The binder covered a largely hydrophobic surface on the target, a bacterial Tyr recombinase domain-containing protein. Helices formed much of this surface, with strands and loops alongside them and charged side chains scattered among the nonpolar ones.

Target sequence: MGKLYEEARLWNTPSVGAYLLWKFTSGYCDTHPTGDAPVALLHFIAMPILSSKRLLEPISNRRANLQSYVRSFESKQDTDVLFSIHDRIKRSLDYTMTAIDIAISTGLLFWDIESGKLYSRKEIKRPQKINALKTSFVRNGKKAEILGGWFSEHSISTVATYLKVVL

Starting binder, a 69-residue minibinder: DDDDDVDDGTILGKYKRFLKKLRKAAAEEEEEDDDDDAKKRTKKHRKYWKAAAKYIKELFLNDDDDEDD

All structures and binding outcomes described here came from computational prediction, and none was measured.

At the start, the binder's first helix lay against target L41, I156 and the stretch from W111 to G116, and the loop preceding it touched target L167. Its second helix ran from target F110 and I104, past M97 and L93, to H86.

## Design 1: positions 23, 48 and 60

The mutations were R to L at position 23 in the first helix, and Y to F at position 48 and F to L at position 60 in the second. Predicted affinity fell sharply relative to the starting binder, which remained the running best. Binder R23 had hydrogen-bonded to the backbone of target I113 and E114, Y48 had rested on I113, and F60 had contacted H86, I89, L93 and L167. The variant could not be placed reliably on the target. Leucine may have covered too little of the patch under F60, but the three effects were not separable.

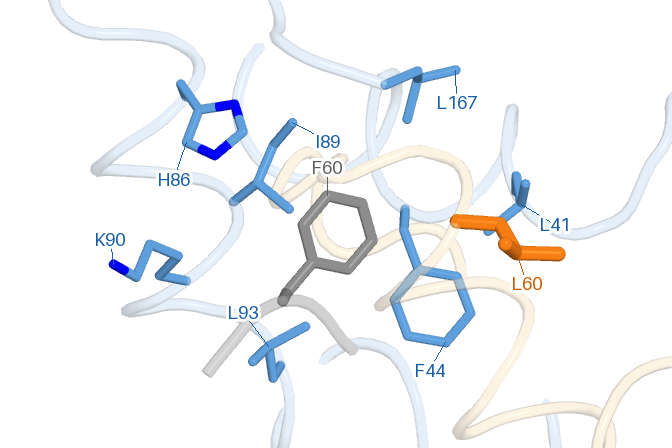
F to L at position 60, overlaid on the earlier pose near target H86, I89, L93 and L167, with the old side chain gray, the new one orange and target residues blue. These views use one predicted model apiece and draw its polar contacts as dashes; a bond that most other predictions lack is treated as absent in the text.

## Design 2: positions 45, 46 and 52

Three mutations were made in the second helix: H to N at position 45, R to F at position 46 and A to M at position 52. They were predicted to improve binding, and the design became the running best. Binder N45 replaced a contact with target F110 by a hydrogen bond to the W111 backbone. F46 gave up a salt bridge with target D101 and lay against D101 and I104, while M52 met W111 with a longer side chain than alanine. Binder D64 also gained a salt bridge with target K90. Greater nonpolar coverage and the backbone bond may both have contributed.

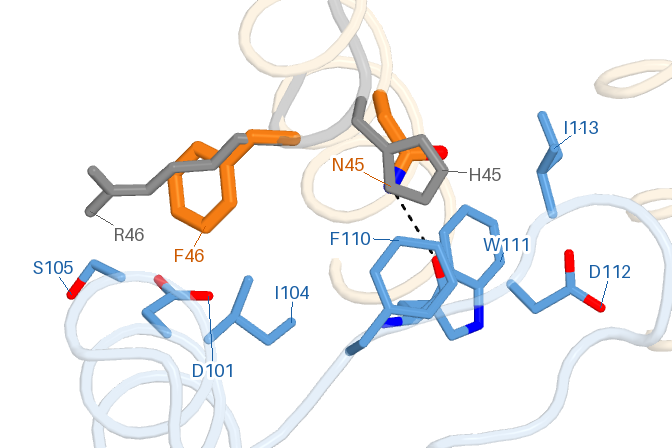
H to N at position 45 and R to F at position 46, with target D101, I104, F110 and W111.

## Design 3: positions 11 and 19

I to S at position 11, in the leading loop, was combined with L to F at position 19, in the first helix. Predicted affinity was essentially unchanged, and design 2 was retained. Binder S11 still touched target L167. F19 kept target I113 and G116 but exchanged W111 for S115, and small gains elsewhere came with small losses. The larger ring appeared to redistribute contacts without improving the fit.

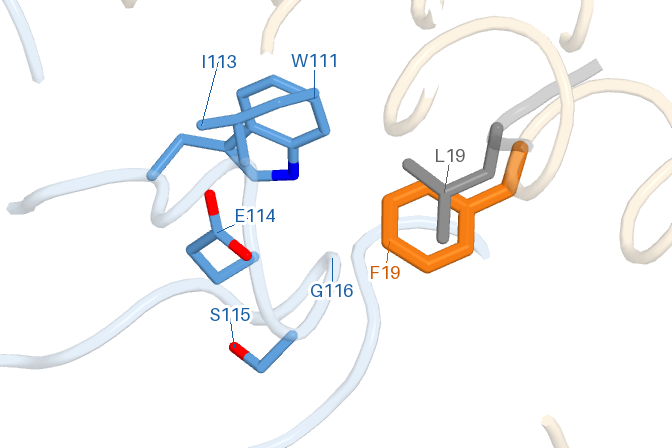
L to F at position 19, beside target W111, I113, S115 and G116.

## Design 4: positions 10, 45 and 49

This design carried T to L at position 10 in the leading loop, with N to L at position 45 and W to Q at position 49 in the second helix. It was predicted to destabilize the complex severely and was discarded. Binder T10 had touched target L167, and N45 had bonded to the W111 backbone. W49 had spanned target A40, I100, I104 and W111 while hydrogen-bonding to D101. No dependable pose emerged. A leucine side chain cannot form hydrogen bonds and glutamine lacks the broad nonpolar face of tryptophan, so either loss could have mattered.

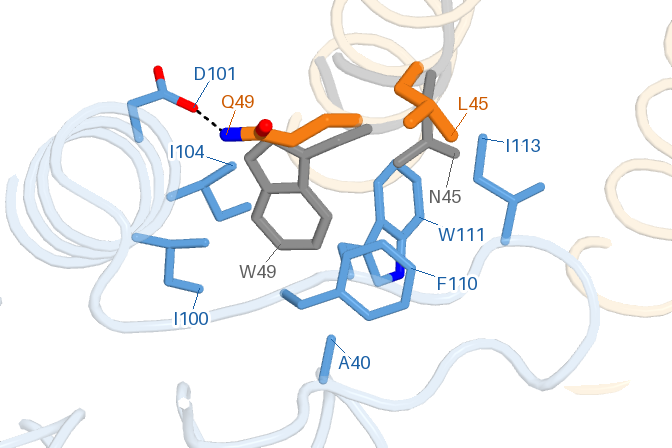
W to Q at position 49 and N to L at position 45, with target A40, I100, D101, I104 and W111.

## Design 5: positions 15, 46 and 57

Y to F at position 15, in the first helix, accompanied F to T at position 46 and K to S at position 57, in the second. The set was predicted to be harmless but brought no gain, leaving design 2 in place. Binder F15 stayed on target L41 without the hydroxyl that had bonded to the G116 backbone. T46 lost contact with target D101 and I104, and S57 kept L93 and M97 but not the salt bridge with D94. These interactions seemed dispensable, although opposing effects could have cancelled.

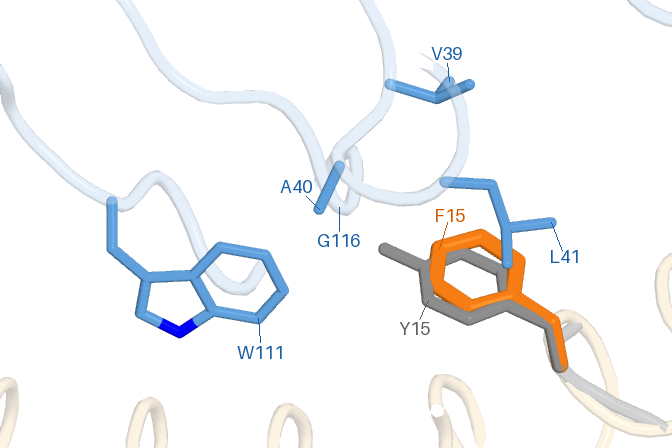
Y to F at position 15, near target L41 and G116.

## Design 6: positions 22, 49 and 57

The mutations were L to W at position 22 in the first helix, and W to F at position 49 and K to L at position 57 in the second. The result was far inferior by the score and was dropped. Binder L22 had contacted target I113, W49 had occupied the patch around I100, I104 and W111, and K57 had paired with D94. The model gave no trustworthy binding arrangement. Because design 5 had tolerated losing that salt bridge, the smaller ring at 49 or the added bulk at 22 was a likelier cause.

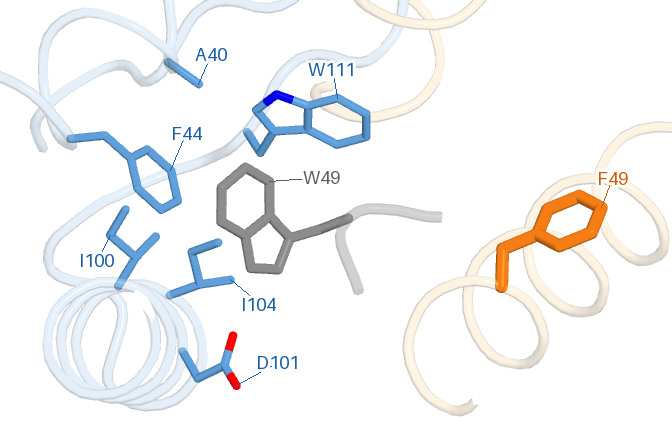
W to F at position 49, overlaid on the earlier pose among target A40, I100, D101, I104 and W111.

## Design 7: positions 15 and 49

Y to D at position 15 and W to L at position 49 altered one residue in each helix. Predicted affinity fell steeply, so design 2 remained the running best. The binder's position on the target was again uncertain. Aspartate would put a charge where binder Y15 had met the nonpolar target L41, and leucine would cover less of target I100, I104 and W111 than tryptophan had. Either could account for the decline.

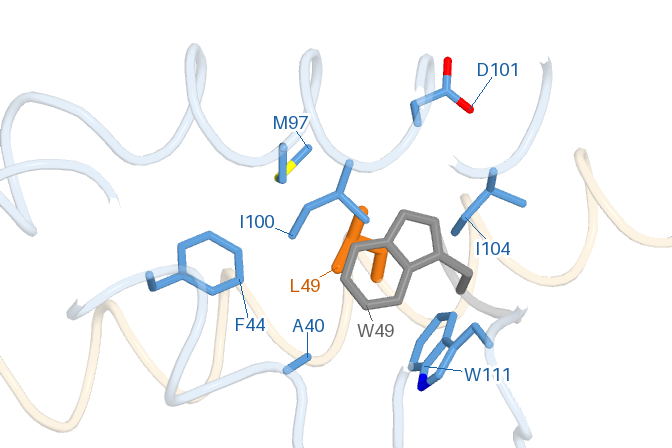
W to L at position 49, with target A40, I100, I104 and W111.

## Design 8: positions 11 and 23

I to L at position 11 in the leading loop and R to Y at position 23 in the first helix left predicted affinity about level, and neither was kept. Binder L11 reached target L41 as well as L167, while T10 lost L167. Y23 lay on target I113 and E114 without arginine's hydrogen bond to the E114 backbone, suggesting that this bond was not essential.

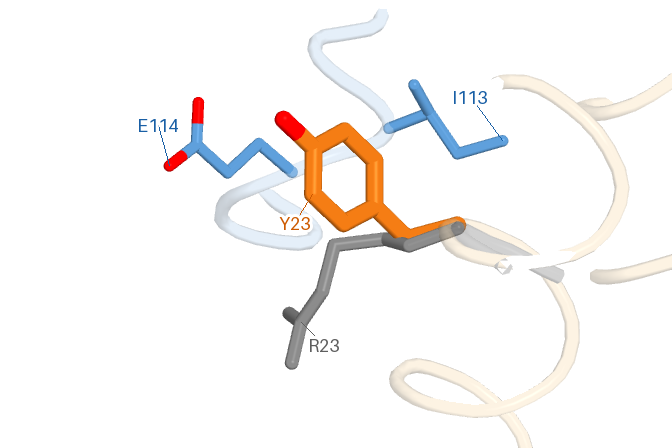
R to Y at position 23, against target I113 and E114.

## Design 9: positions 50 and 64

K to R at position 50, in the second helix, was paired with D to F at position 64, in the trailing loop. The design was comparable to the running best by the score and was not adopted. Binder K50 had formed a salt bridge with target D101, and D64 with target K90. Neither replacement held a persistent contact. These ion pairs may have contributed little because water competes for exposed charges.

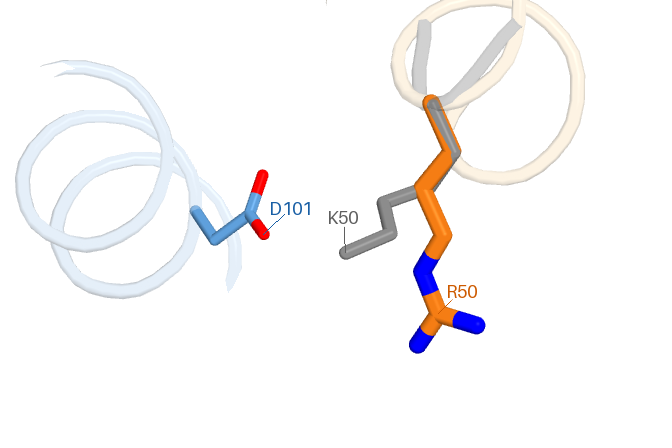
K to R at position 50, with target D101.

## Design 10: positions 50 and 53

In the second helix, K to Y at position 50 and A to V at position 53 were predicted to impair binding, and design 2 was retained. Binder Y50 only grazed target D101, losing the salt bridge, while V53 added target F44 to its contact with M97. Elsewhere, contacts shifted, with binder L19 leaving target W111 and R23 leaving I113. Design 9 had lost the same salt bridge without a predicted penalty, so the branched valine may have displaced the helix, though an effect of tyrosine was not excluded.

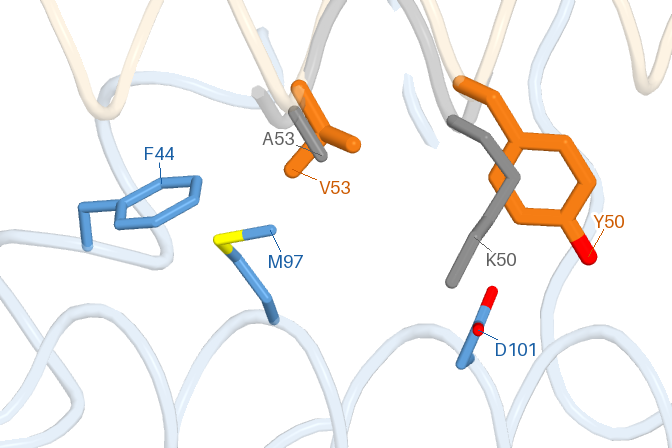
A to V at position 53 and K to Y at position 50, with target F44, M97 and D101.

## Design 11: positions 2 and 63

D to E at position 2 and D to A at position 63, in the loops at opposite ends of the binder, were predicted to be harmless. With no gain, neither was carried forward. Position 2 made no lasting contact in either form. Binder A63 lost the aspartate's hydrogen bond to target H86 and its salt bridge with K90, suggesting that polar contacts at this edge mattered little.

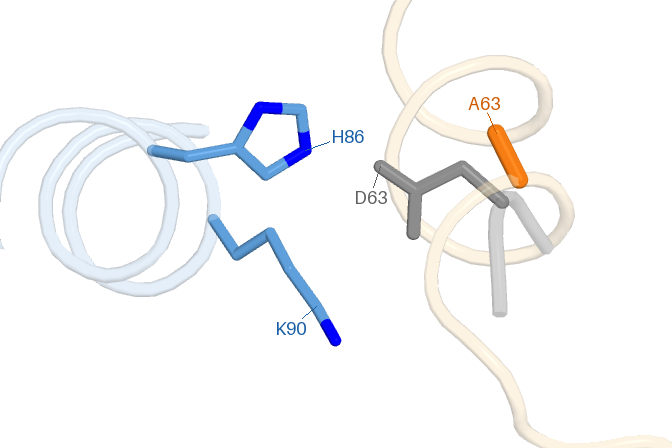
D to A at position 63, near target H86 and K90.

## Design 12: positions 15 and 19

The first helix received Y to M at position 15 and L to Q at position 19. Predicted affinity hardly moved, and the running best stood. Binder M15 preserved the nonpolar contact with target L41 but lost the bond to G116. Q19 stayed on target G116 and traded packing against W111 and I113 for hydrogen bonds to the backbone of I113 and E114. The target loop's accessible backbone apparently accommodated a polar neighbour.

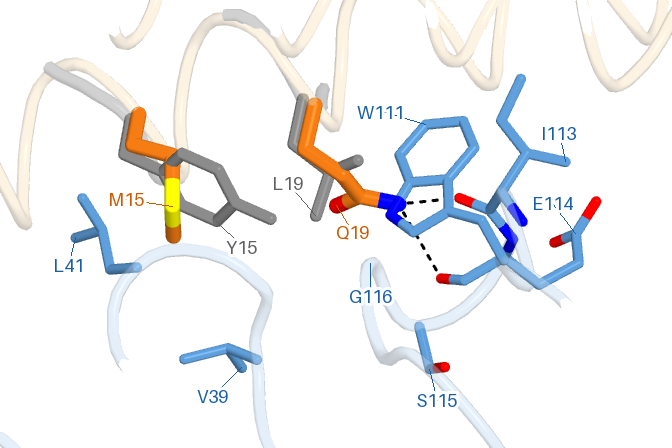
L to Q at position 19 and Y to M at position 15, with target L41, W111, I113, E114 and G116.

## Design 13: positions 22 and 23

L to M at position 22 and R to Q at position 23, both in the first helix, were predicted to be neutral and were not kept. Binder M22 only brushed target I113, where leucine had packed, while Q23 hydrogen-bonded to the backbone of I113 and E114. Binder Y15 and N45 lost their backbone bonds, and E30 approached the like-charged target E114. Glutamine appeared able to stand in for arginine without a positive charge.

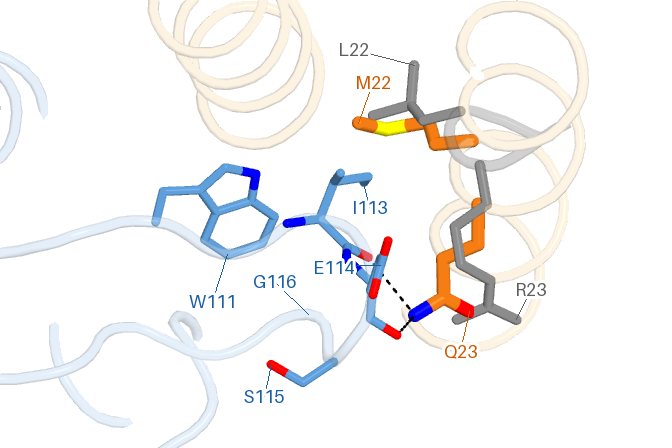
R to Q at position 23 and L to M at position 22, beside target I113 and E114.

## Design 14: positions 11 and 49

I to V at position 11 in the leading loop was combined with W to Y at position 49 in the second helix. The pair was predicted to be harmful and was discarded. Binder V11 kept target L167 and added L41. Y49 retained target I100, I104 and W111 but lost A40 and the hydrogen bond to D101. Since designs with serine or leucine at 11 had held level, the shorter reach of the tyrosine ring system was the more plausible cause.

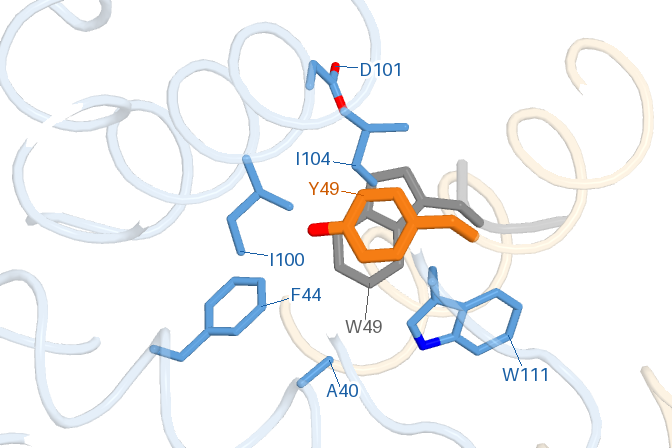
W to Y at position 49, among target A40, I100, D101, I104 and W111.

## Design 15: positions 15 and 40

With Y to F at position 15 in the first helix and K to T at position 40 in the second, predicted affinity rose. This design replaced design 2 as the running best. Binder F15 stayed on target L41 and gave up the bond to the G116 backbone, while W49 gained target L118. Position 40 had no stable target contact before or after. The contacts did not clearly explain the gain, and F15 had also appeared in the neutral design 5, so neither mutation could be credited alone.

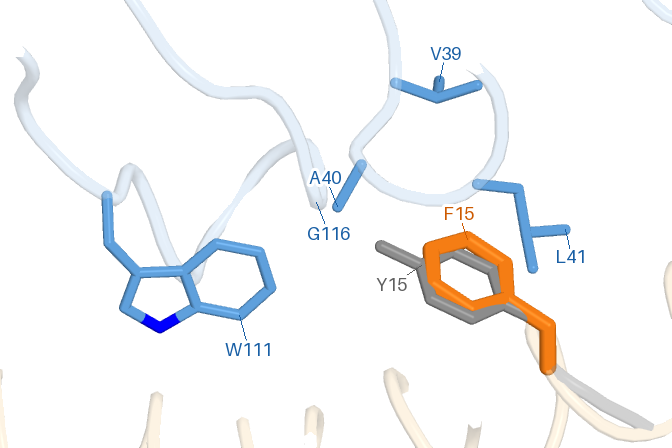
Y to F at position 15, with target V39, L41, W111 and G116.

## Design 16: positions 43, 48 and 54

K to R at position 43, Y to S at position 48 and K to F at position 54 all lay in the second helix. The design roughly matched design 15 by the score and did not displace it. Position 43 remained without a steady partner. Binder S48 exchanged packing on target I113 for a hydrogen bond to W111, and F54 settled on M97, which lysine had only skimmed. The new contacts may have offset the lost ring.

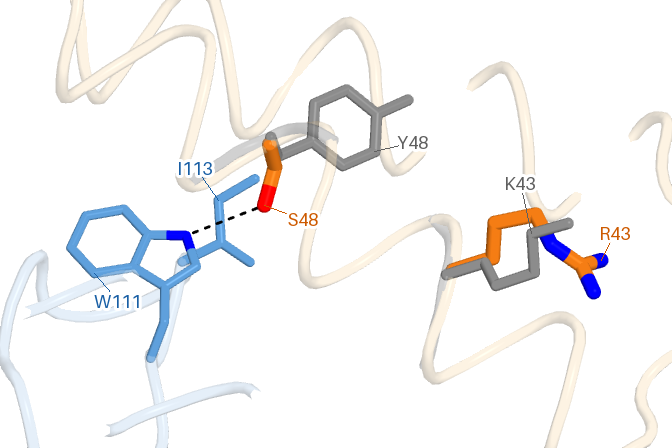
Y to S at position 48 and K to R at position 43, with target W111 and I113.

## Design 17: positions 20, 22 and 48

K to R at position 20 and L to V at position 22, in the first helix, accompanied Y to S at position 48, in the second. They were predicted to destabilize the complex, and design 15 was retained. Position 20 held no regular contact in either form. Binder V22 and S48 both still touched target I113, and S48 bonded to W111, but L19 lost W111 and R23 lost I113. Shortening two side chains around target I113 may have loosened the packing there.

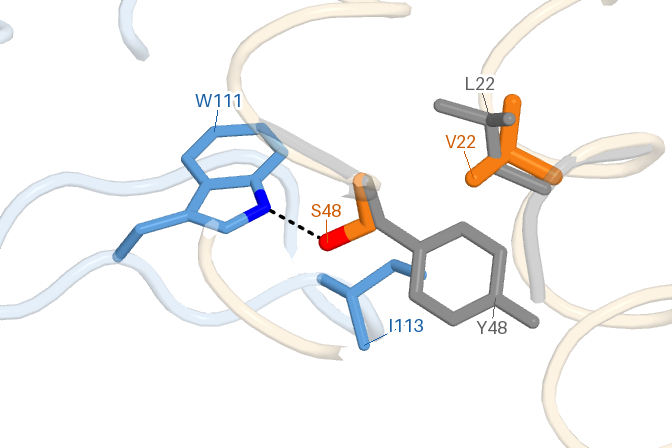
Y to S at position 48 and L to V at position 22, near target W111 and I113.

## Design 18: positions 8 and 48

D to P at position 8 in the leading loop and Y to S at position 48 in the second helix produced no appreciable change in predicted affinity, and neither was kept. Position 8 had no steady target contact as either residue. Binder S48 again replaced packing on target I113 with a hydrogen bond to W111. Serine thus seemed tolerable when L22 was intact, pointing to the other mutations in design 17, or their combination with serine, as the source of that decline.

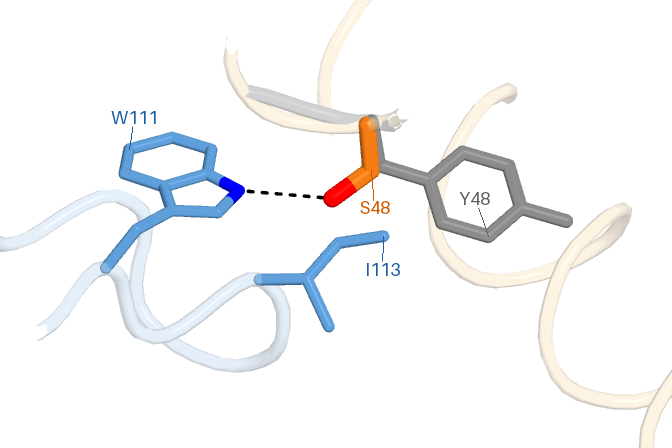
Y to S at position 48, beside target W111 and I113.

## Overall best design and the target's preferences

Design 15 was the overall best. It was far superior to the starting binder by the score, and its interface was predicted with confidence. It carried Y to F at position 15, K to T at position 40, H to N at position 45, R to F at position 46 and A to M at position 52.

Final sequence: DDDDDVDDGTILGKFKRFLKKLRKAAAEEEEEDDDDDAKTRTKKNFKYWKAMAKYIKELFLNDDDDEDD

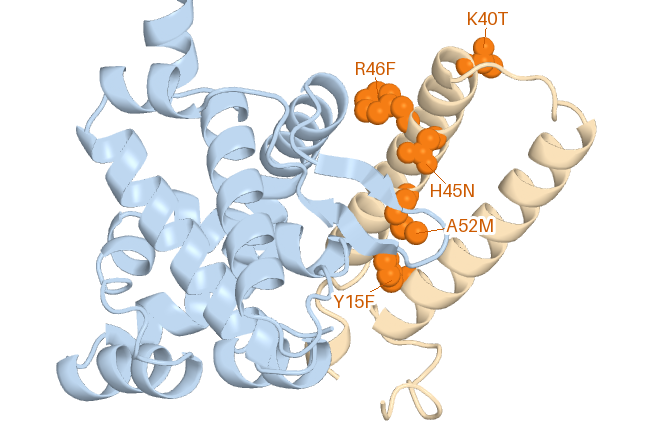
The final complex, with the target pale blue, the binder pale orange and side chains that differ from the start as orange spheres.

The predictions favored a nonpolar interface built around tryptophan at binder position 49, which covered target A40, I100, I104, W111 and L118 and hydrogen-bonded to D101. Every design that replaced it fared worse, although each also carried other mutations. Around it, the favored combination placed asparagine at 45 against the target W111 backbone, phenylalanine at 46 on I104 and methionine at 52 on W111. Further along, binder I56 covered target L41 and F44 but was never varied, and F60 covered H86, I89, L93 and L167.

The predictions also favored an aromatic or other nonpolar side chain at binder position 15 against target L41, leucine at 22 against I113 and a small residue at 53 against M97. Positions 11, 19, 23 and 48 accepted varied chemistry, and individual salt bridges to target K90, D94 and D101 appeared expendable. The change most consistently disfavored was a smaller side chain at 49. On weaker evidence, the predictions also argued against a charge at 15, added bulk at 53, a much larger or shorter residue at 22 and loss of the ring at 60.